Mutating a minibinder against a Cytophagales nitrogen fixation protein

The target is a nitrogen fixation protein from Cytophagales, or possibly one domain of it: MEKQKYVCPSATNSEGASLFGIVGNDGIVKFLPHLVPLDAELIRAGNNRGNPEARFRYTNTCAENGCRQWTGEKCGVVDKVLNFESQVQEAKAQNCPIMNDCRWYAQDGKRACKVCPLVIADMI

The starting design is a 68-residue minibinder: DELLELAREVVKKSPNPKTARMVEDILLAFLEENPDLVEAFKELLQKKKSGSPMAIAQDFIRIFFENQ

Structure prediction before any mutation:
Amino acid sequence: MEKQKYVCPSATNSEGASLFGIVGNDGIVKFLPHLVPLDAELIRAGNNRGNPEARFRYTNTCAENGCRQWTGEKCGVVDKVLNFESQVQEAKAQNCPIMNDCRWYAQDGKRACKVCPLVIADMI
Amino acid sequence: DELLELAREVVKKSPNPKTARMVEDILLAFLEENPDLVEAFKELLQKKKSGSPMAIAQDFIRIFFENQ
Repeated sequence: MEKQKYVCPSATNSEGASLFGIVGNDGIVKFLPHLVPLDAELIRAGNNRGNPEARFRYTNTCAENGCRQWTGEKCGVVDKVLNFESQVQEAKAQNCPIMNDCRWYAQDGKRACKVCPLVIADMI
Repeated sequence: DELLELAREVVKKSPNPKTARMVEDILLAFLEENPDLVEAFKELLQKKKSGSPMAIAQDFIRIFFENQ
């Protein structure tokens, strides 16, 4: 049996990443129906402007224990966001191009998706 | 409308209609959130004779960063 590989829906502007969302003027991520792979030139362009993860939403392979958000057994980001549920609005439903492979969806289902567009990388 | 027609013309040689539509979808998403980029995207598409939908989508991202 093949091992399921999961992707992070809030990855960094780095090699192997694909862009799949644009942060709207309201601070909420709008998902694209497509993935746009980054090349070295795009990575440099984002880094040159600074803070590209505040402007776009990226996906890349979930690093699991290689990621500082990994708790030892799961990604901890959704739990952190949901701990502020009384202060966090739910995003409107959107079609997500990576849902079937998404680490957050695999862990918490649609509960993760309701807060995912509200997560901005510099807040976590 | 004019910008969408330019995008369609640049990608019309693409063998996959789903990826050709990708350019339109991404262009609209960018313009909805960044309407001031209309002229930059227009210039890009007018300079392109043709191109793969993915490469054009990557160019939209590059133009966004260059115009920040």

All the structures here, and the effects of every mutation, are computed predictions rather than measurements.

What does F65V/E66F do in the binder's fourth helix? F65 rests against target A45, G46, R49, P52 and F56, while E66 has no lasting contact with the target.

Prediction: The modelled interaction gets weaker, so the starting design remains the current lead. The mutant cannot be placed reliably on the target. Valine may be too short to cover this patch, though the new phenylalanine could also be responsible.

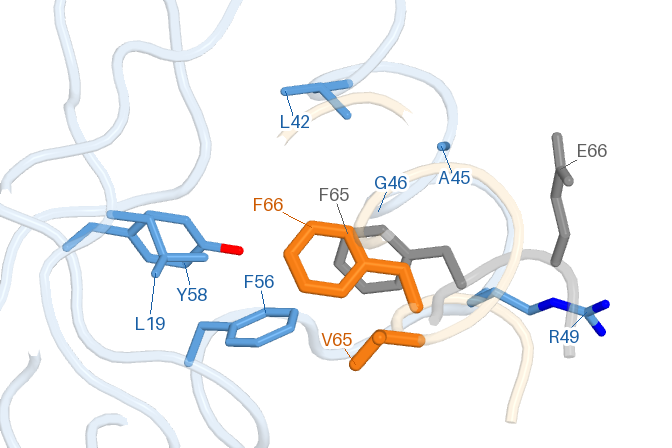
F65V/E66F laid onto the earlier pose near target A45, G46, R49 and F56, with old side chains gray, new ones orange and target residues blue. The close-ups each come from a single predicted structure, whose polar contacts are dashed; the description keeps to bonds found in a majority of the models.

How does the binder respond to F64W/F65W? F64 lies against target R55 and F56, beside the patch that F65 covers.

Prediction: Predicted affinity is essentially unchanged, and the mutations are not kept. Both tryptophans retain the old contacts, and W65 also reaches target R55. There seems to be room for larger rings but little reward for them.

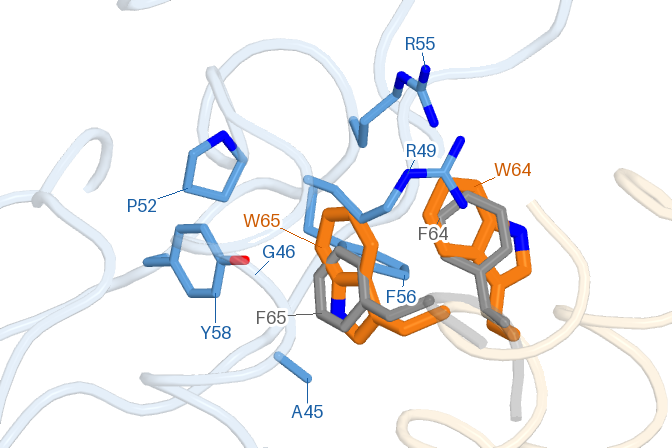
F64W/F65W beside target A45, R49, P52, R55 and F56.

What follows from D25Y/Q68Y? D25, in the binder's second helix, touches target P33. The binder's terminal Q68 lies against target R49 and hydrogen-bonds to R49 and R55.

Prediction: The pair is predicted to diminish binding and is dropped. No dependable pose emerges. Bulky rings may fit poorly where smaller polar groups sat, but neither mutation can be blamed separately.

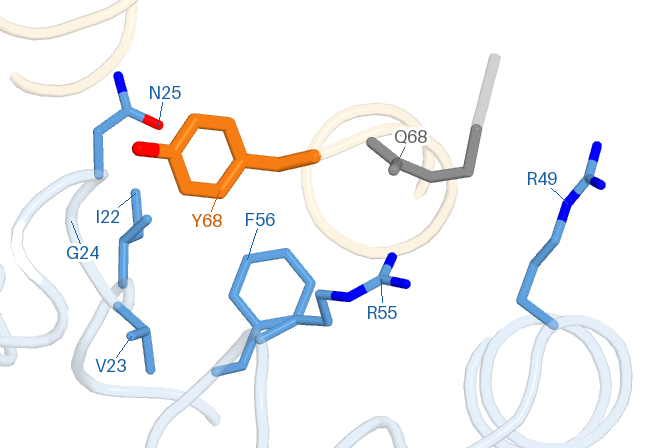
Q68Y laid onto the earlier pose, near target R49, R55 and F56.

Does N67L make a difference? Binder N67 sits at the end of the fourth helix, without a consistent target partner.

Prediction: The modelled interface deteriorates, so asparagine stays. Leucine finds no partner either, but distant contacts shift. Binder I26 gains target H34 and V36, and binder E33 moves against target K30, losing target G24 and a backbone hydrogen bond to N25. The salt bridge from binder E32 to target K30 also goes. The effect appears to be indirect.

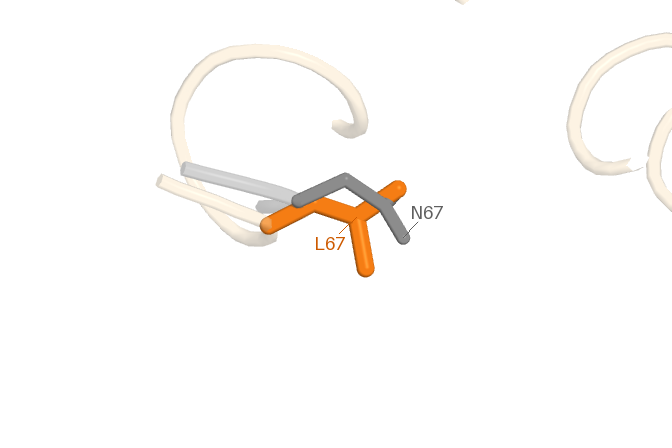
N67L, with no target residue close enough to draw.

What about D25F/F30H in the binder's second helix? D25 contacts target P33, and F30 nestles against target I22 and F56.

Prediction: Predicted affinity is much lower, and the current lead stands. The mutant has no trustworthy placement. Histidine, being more polar, plausibly suits those hydrophobic neighbours less than phenylalanine does, although D25F may contribute.

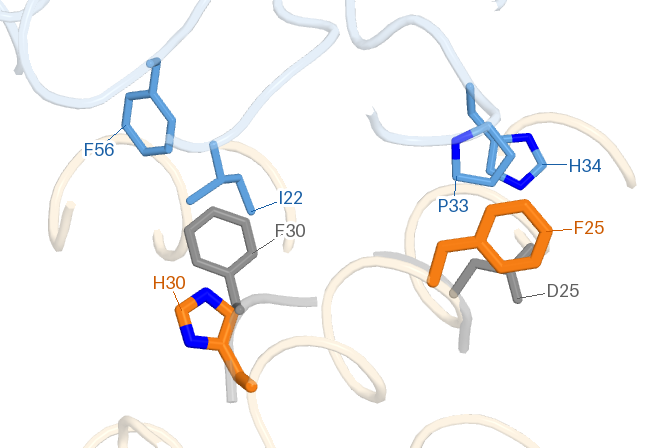
D25F/F30H laid onto the earlier pose, with target I22, P33, H34 and F56.

How does F30D/E33H fare? Binder F30 meets target I22 and F56. A turn along the helix, E33 touches target G24 and hydrogen-bonds with target N25, using the backbone of each partner.

Prediction: This mutant is expected to be a far weaker binder and is discarded. Its pose is uncertain. Burying a charged aspartate among hydrophobic groups is generally costly, which makes F30D a likely cause, but E33H is not tested apart from it.

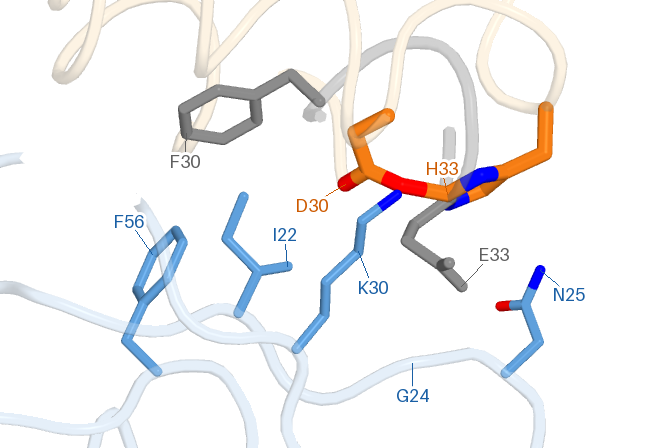
F30D/E33H laid onto the earlier pose, with target I22, G24, N25, K30 and F56.

What happens with E33I alone? It puts a branched hydrocarbon where the binder's glutamate meets target G24 and N25.

Prediction: The modelled interaction weakens, and glutamate is retained. I33 touches target I22 but makes no hydrogen bonds to N25. Binder F30 and I61 also lose target F56, and binder A57 loses target V36. The new hydrophobic contact apparently cannot make up for the polar ones and the disturbed packing.

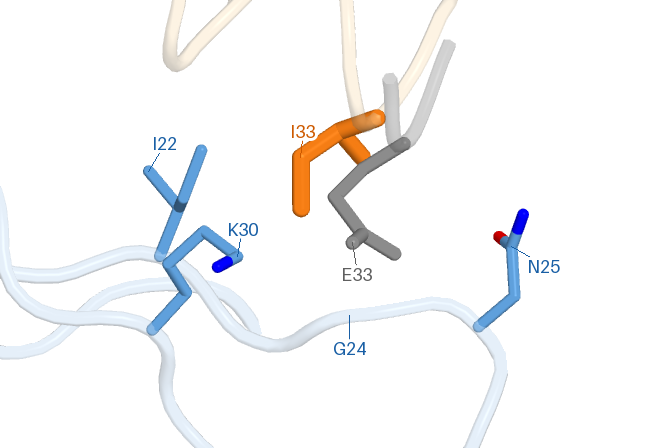
E33I among target I22, G24, N25 and K30.

What is the effect of A57R/R62N in the binder's fourth helix? A57 sits against target V36, and R62 forms a salt bridge with target E41.

Prediction: The modelled interface deteriorates sharply, and both mutations are left behind. No convincing bound arrangement is found. A long, charged arginine may crowd target V36, while asparagine cannot form the salt bridge; either could matter.

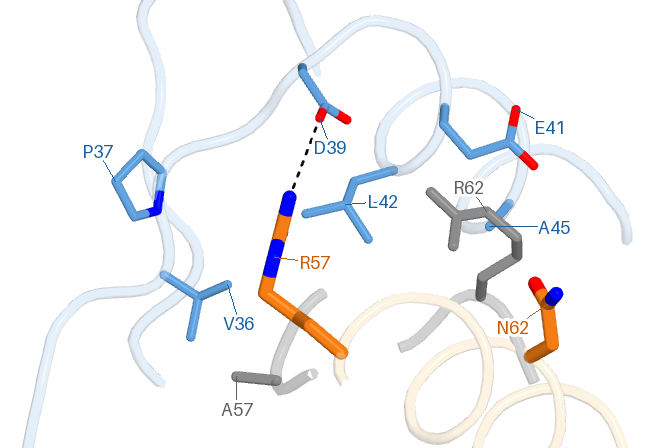
A57R/R62N near target V36, P37, D39, E41 and L42.

How do the shorter polar side chains of E33S/Q68N perform? Binder E33 hydrogen-bonds with target N25, and binder Q68 with target R49 and R55.

Prediction: Predicted affinity is lower, leaving the starting design as the current lead. The pose is too uncertain to read contacts from. Serine and asparagine can still form hydrogen bonds, but perhaps they lack the reach.

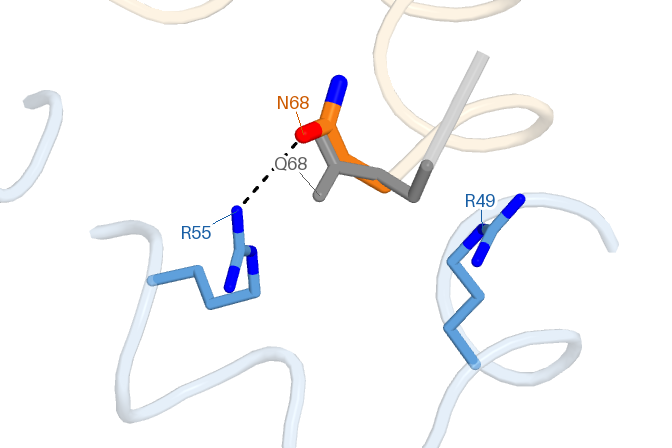
Q68N with target R49 and R55.

What does S14V bring? S14 lies in a binder loop and makes no persistent contact with the target.

Prediction: The mutation is predicted to boost binding, and this mutant becomes the current lead. V14 also stays off the target. Elsewhere, binder E33 gains a salt bridge to target K30, while binder Q68 loses its hydrogen bond to target R55. Valine might alter how the loop positions the helices, but the contacts do not establish a cause.

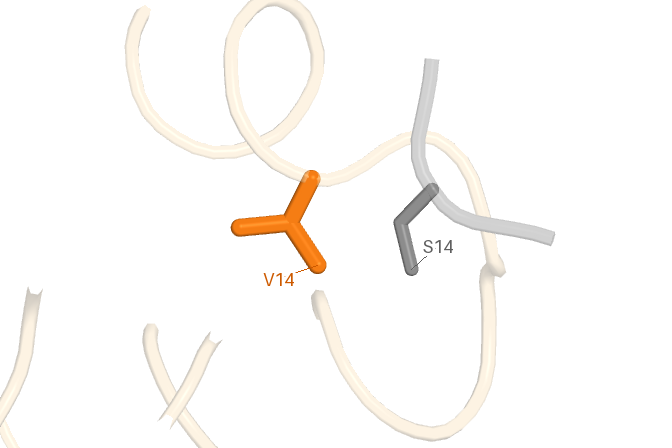
S14V, with the old binder laid onto the new pose and no target residue near enough to draw.

How does E33K/N34Q play out? Binder E33 now touches target I22 and G24, hydrogen-bonds with N25 and pairs with the charge of K30. N34, in the binder's following loop, only grazes target I22.

Prediction: A weaker binder is expected, so the current lead holds. K33 merely brushes target V23, G24 and N25, and Q34 has no stable partner. Binder R62 settles against target E41, but binder F64 and F65 lose target R55 and R49, respectively. Replacing attraction to target K30 with repulsion is a plausible reason.

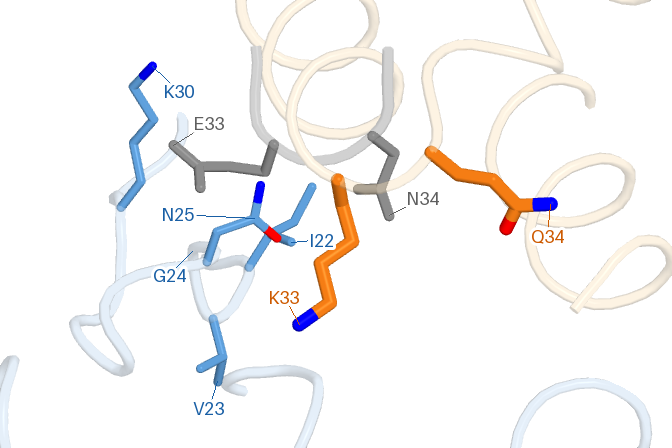
E33K/N34Q beside target I22, V23, G24, N25 and K30.

What comes of M54V? In the current lead, this fourth-helix methionine leans on target P37.

Prediction: The modelled interaction gets weaker, and the mutation is set aside. Valine still touches target P37, so the local contacts explain little. Farther away, binder E33 loses its salt bridge to target K30 and its backbone hydrogen bond to N25, suggesting a shift in how the binder sits.

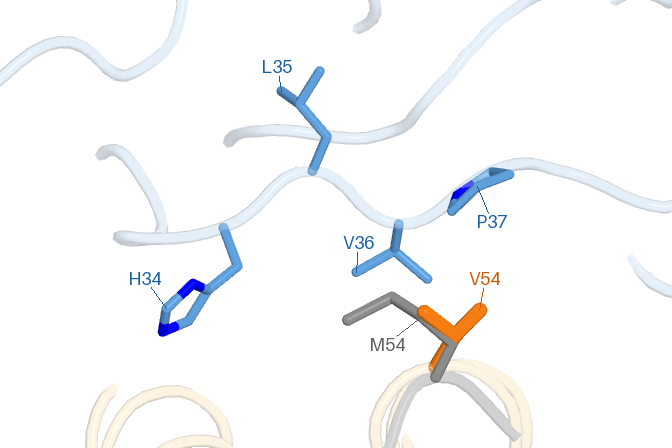
M54V next to target H34, L35, V36 and P37.

What does A29F/Q58R change? A29, in the binder's second helix, makes only glancing contact with target I22 and L32. Q58, in the fourth, touches target L42 and hydrogen-bonds to the backbone of target P37.

Prediction: Predicted affinity is higher, and both mutations join S14V in the current lead. F29 spreads across target I22, K30, F31, L32 and P33. R58 keeps the backbone hydrogen bond and trades target L42 for a salt bridge with D39. Binder D25 gains a hydrogen bond to target H34 and binder I26 reaches target V36, while binder F30 loses target F56 and binder E33 loosens from target G24 and N25. Filling spare space and pairing charges could both help, but their shares are unknown.

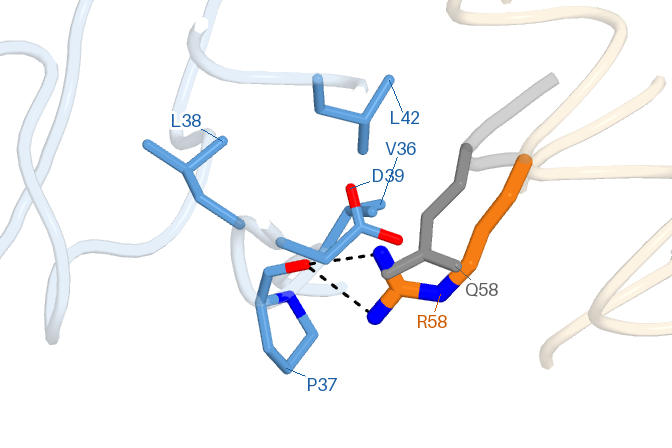
Q58R with target V36, P37, L38, D39 and L42.

What happens when D25N removes a negative charge from the binder? D25 now rests against target P33 and H34, hydrogen-bonding to the histidine.

Prediction: The modelled interaction is about as strong as before, and the current lead keeps aspartate. Asparagine makes the same contacts, which suggests that size and hydrogen bonding matter more here than charge.

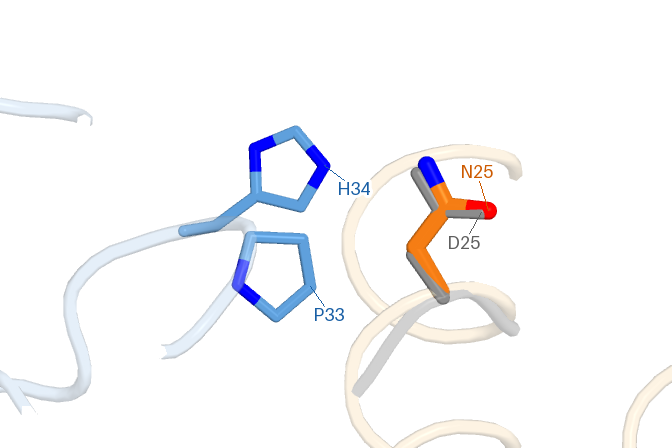
D25N beside target P33 and H34.

How does the binder take I26P/F65M? I26, in the second helix, contacts target H34 and V36, while F65 now covers target L19, L42, A45, G46 and F56.

Prediction: The pair is predicted to diminish binding greatly and is not adopted. No reliable complex results. Proline lacks the backbone amide hydrogen that a helix relies on, so it is the likelier culprit, though methionine is not cleared.

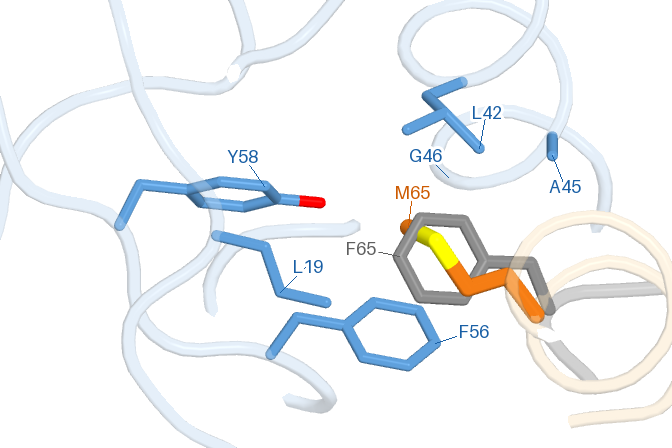
F65M among target L19, L42, A45, G46 and F56.

What results from M54I/F65I? Binder M54 by now has no regular target contact, and binder F65 occupies the patch formed by target L19, L42, A45, G46 and F56.

Prediction: The modelled interface improves, and the current lead takes both mutations. I54 has no steady partner, and I65 keeps only target A45 and F56. New contacts appear elsewhere: binder F30, R62 and E66 meet target L19, L42 and A45, respectively. A more compact side chain at 65 may let the helices settle differently, but neither mutation can be credited alone.

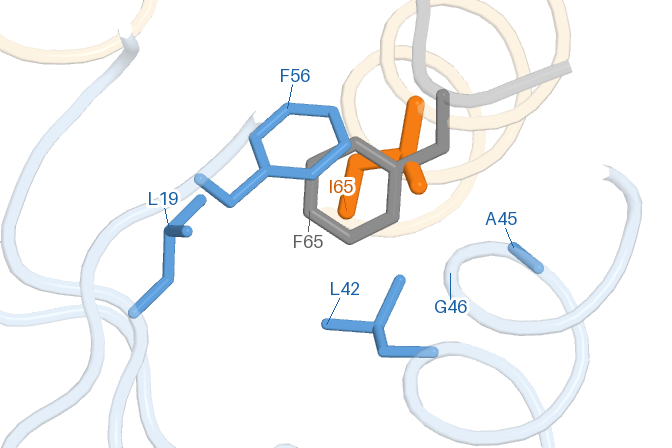
F65I with target L19, L42, A45, G46 and F56.

What does K13L/A57R do? K13 is in a binder loop and A57 in the fourth helix, and neither consistently touches the target in the current lead.

Prediction: Predicted affinity is far lower, and the mutant is dropped. It has no credible pose to explain the loss. A57R also appears in the much poorer A57R/R62N mutant, hinting that arginine fits badly here, though it is never tested alone.

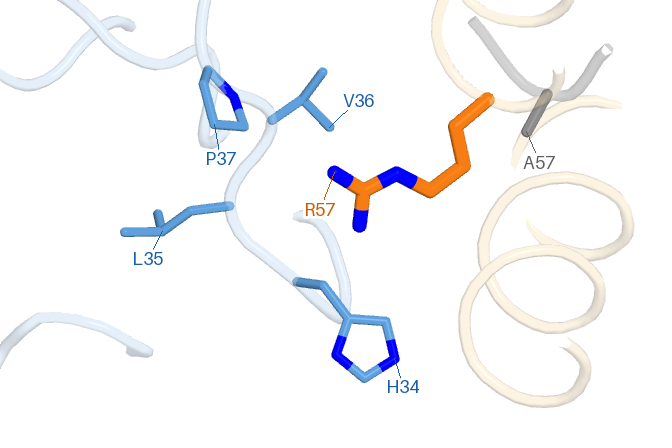
A57R near target H34, L35, V36 and P37.

The best design overall carries S14V/A29F/M54I/Q58R/F65I. Its interface is modelled with confidence, and it is expected to be a much stronger binder than the starting design.

Its sequence is: DELLELAREVVKKVPNPKTARMVEDILLFFLEENPDLVEAFKELLQKKKSGSPIAIARDFIRIFIENQ

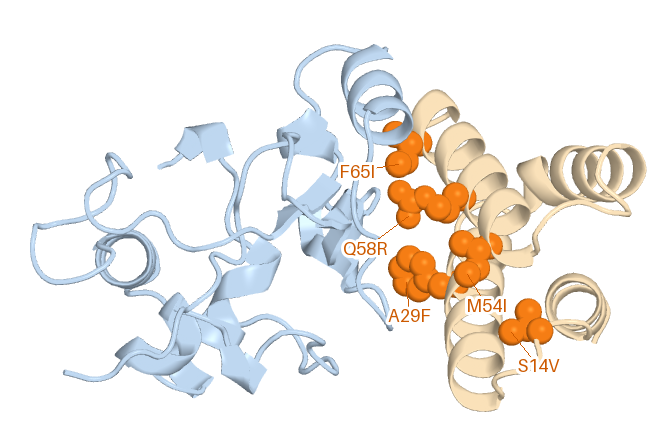
The whole final complex, with the target pale blue, the binder pale orange and side chains that differ from the start as orange spheres.

For this target, the predictions favor hydrophobic side chains presented by the binder's second and fourth helices. On the second, M22 and I26 meet target H34, F29 covers target I22 and the stretch from K30 to P33, and F30 contacts target L19, I22 and L32. On the fourth, I61 meets target V36 and L42, while an aromatic ring at 64 and a sizeable hydrophobic residue at 65 share target F56. Position 65 need not be aromatic, since isoleucine serves there alongside M54I.

Around that core, the predictions favor matched polar partners on the binder: aspartate or asparagine at 25 for target H34, glutamate at 33 for target K30 and, in company with F29, arginine at 58 for target D39 and the backbone of P37. Positions off the interface count too, with valine preferred to serine at 14 and asparagine to leucine at 67.

The predictions argue against replacing binder E33 and against valine at 54. With less certainty, because these mutations come in pairs, they also disfavor polar or charged residues at binder position 30, aromatic rings at 25, proline at 26, arginine at 57 and replacing Q68.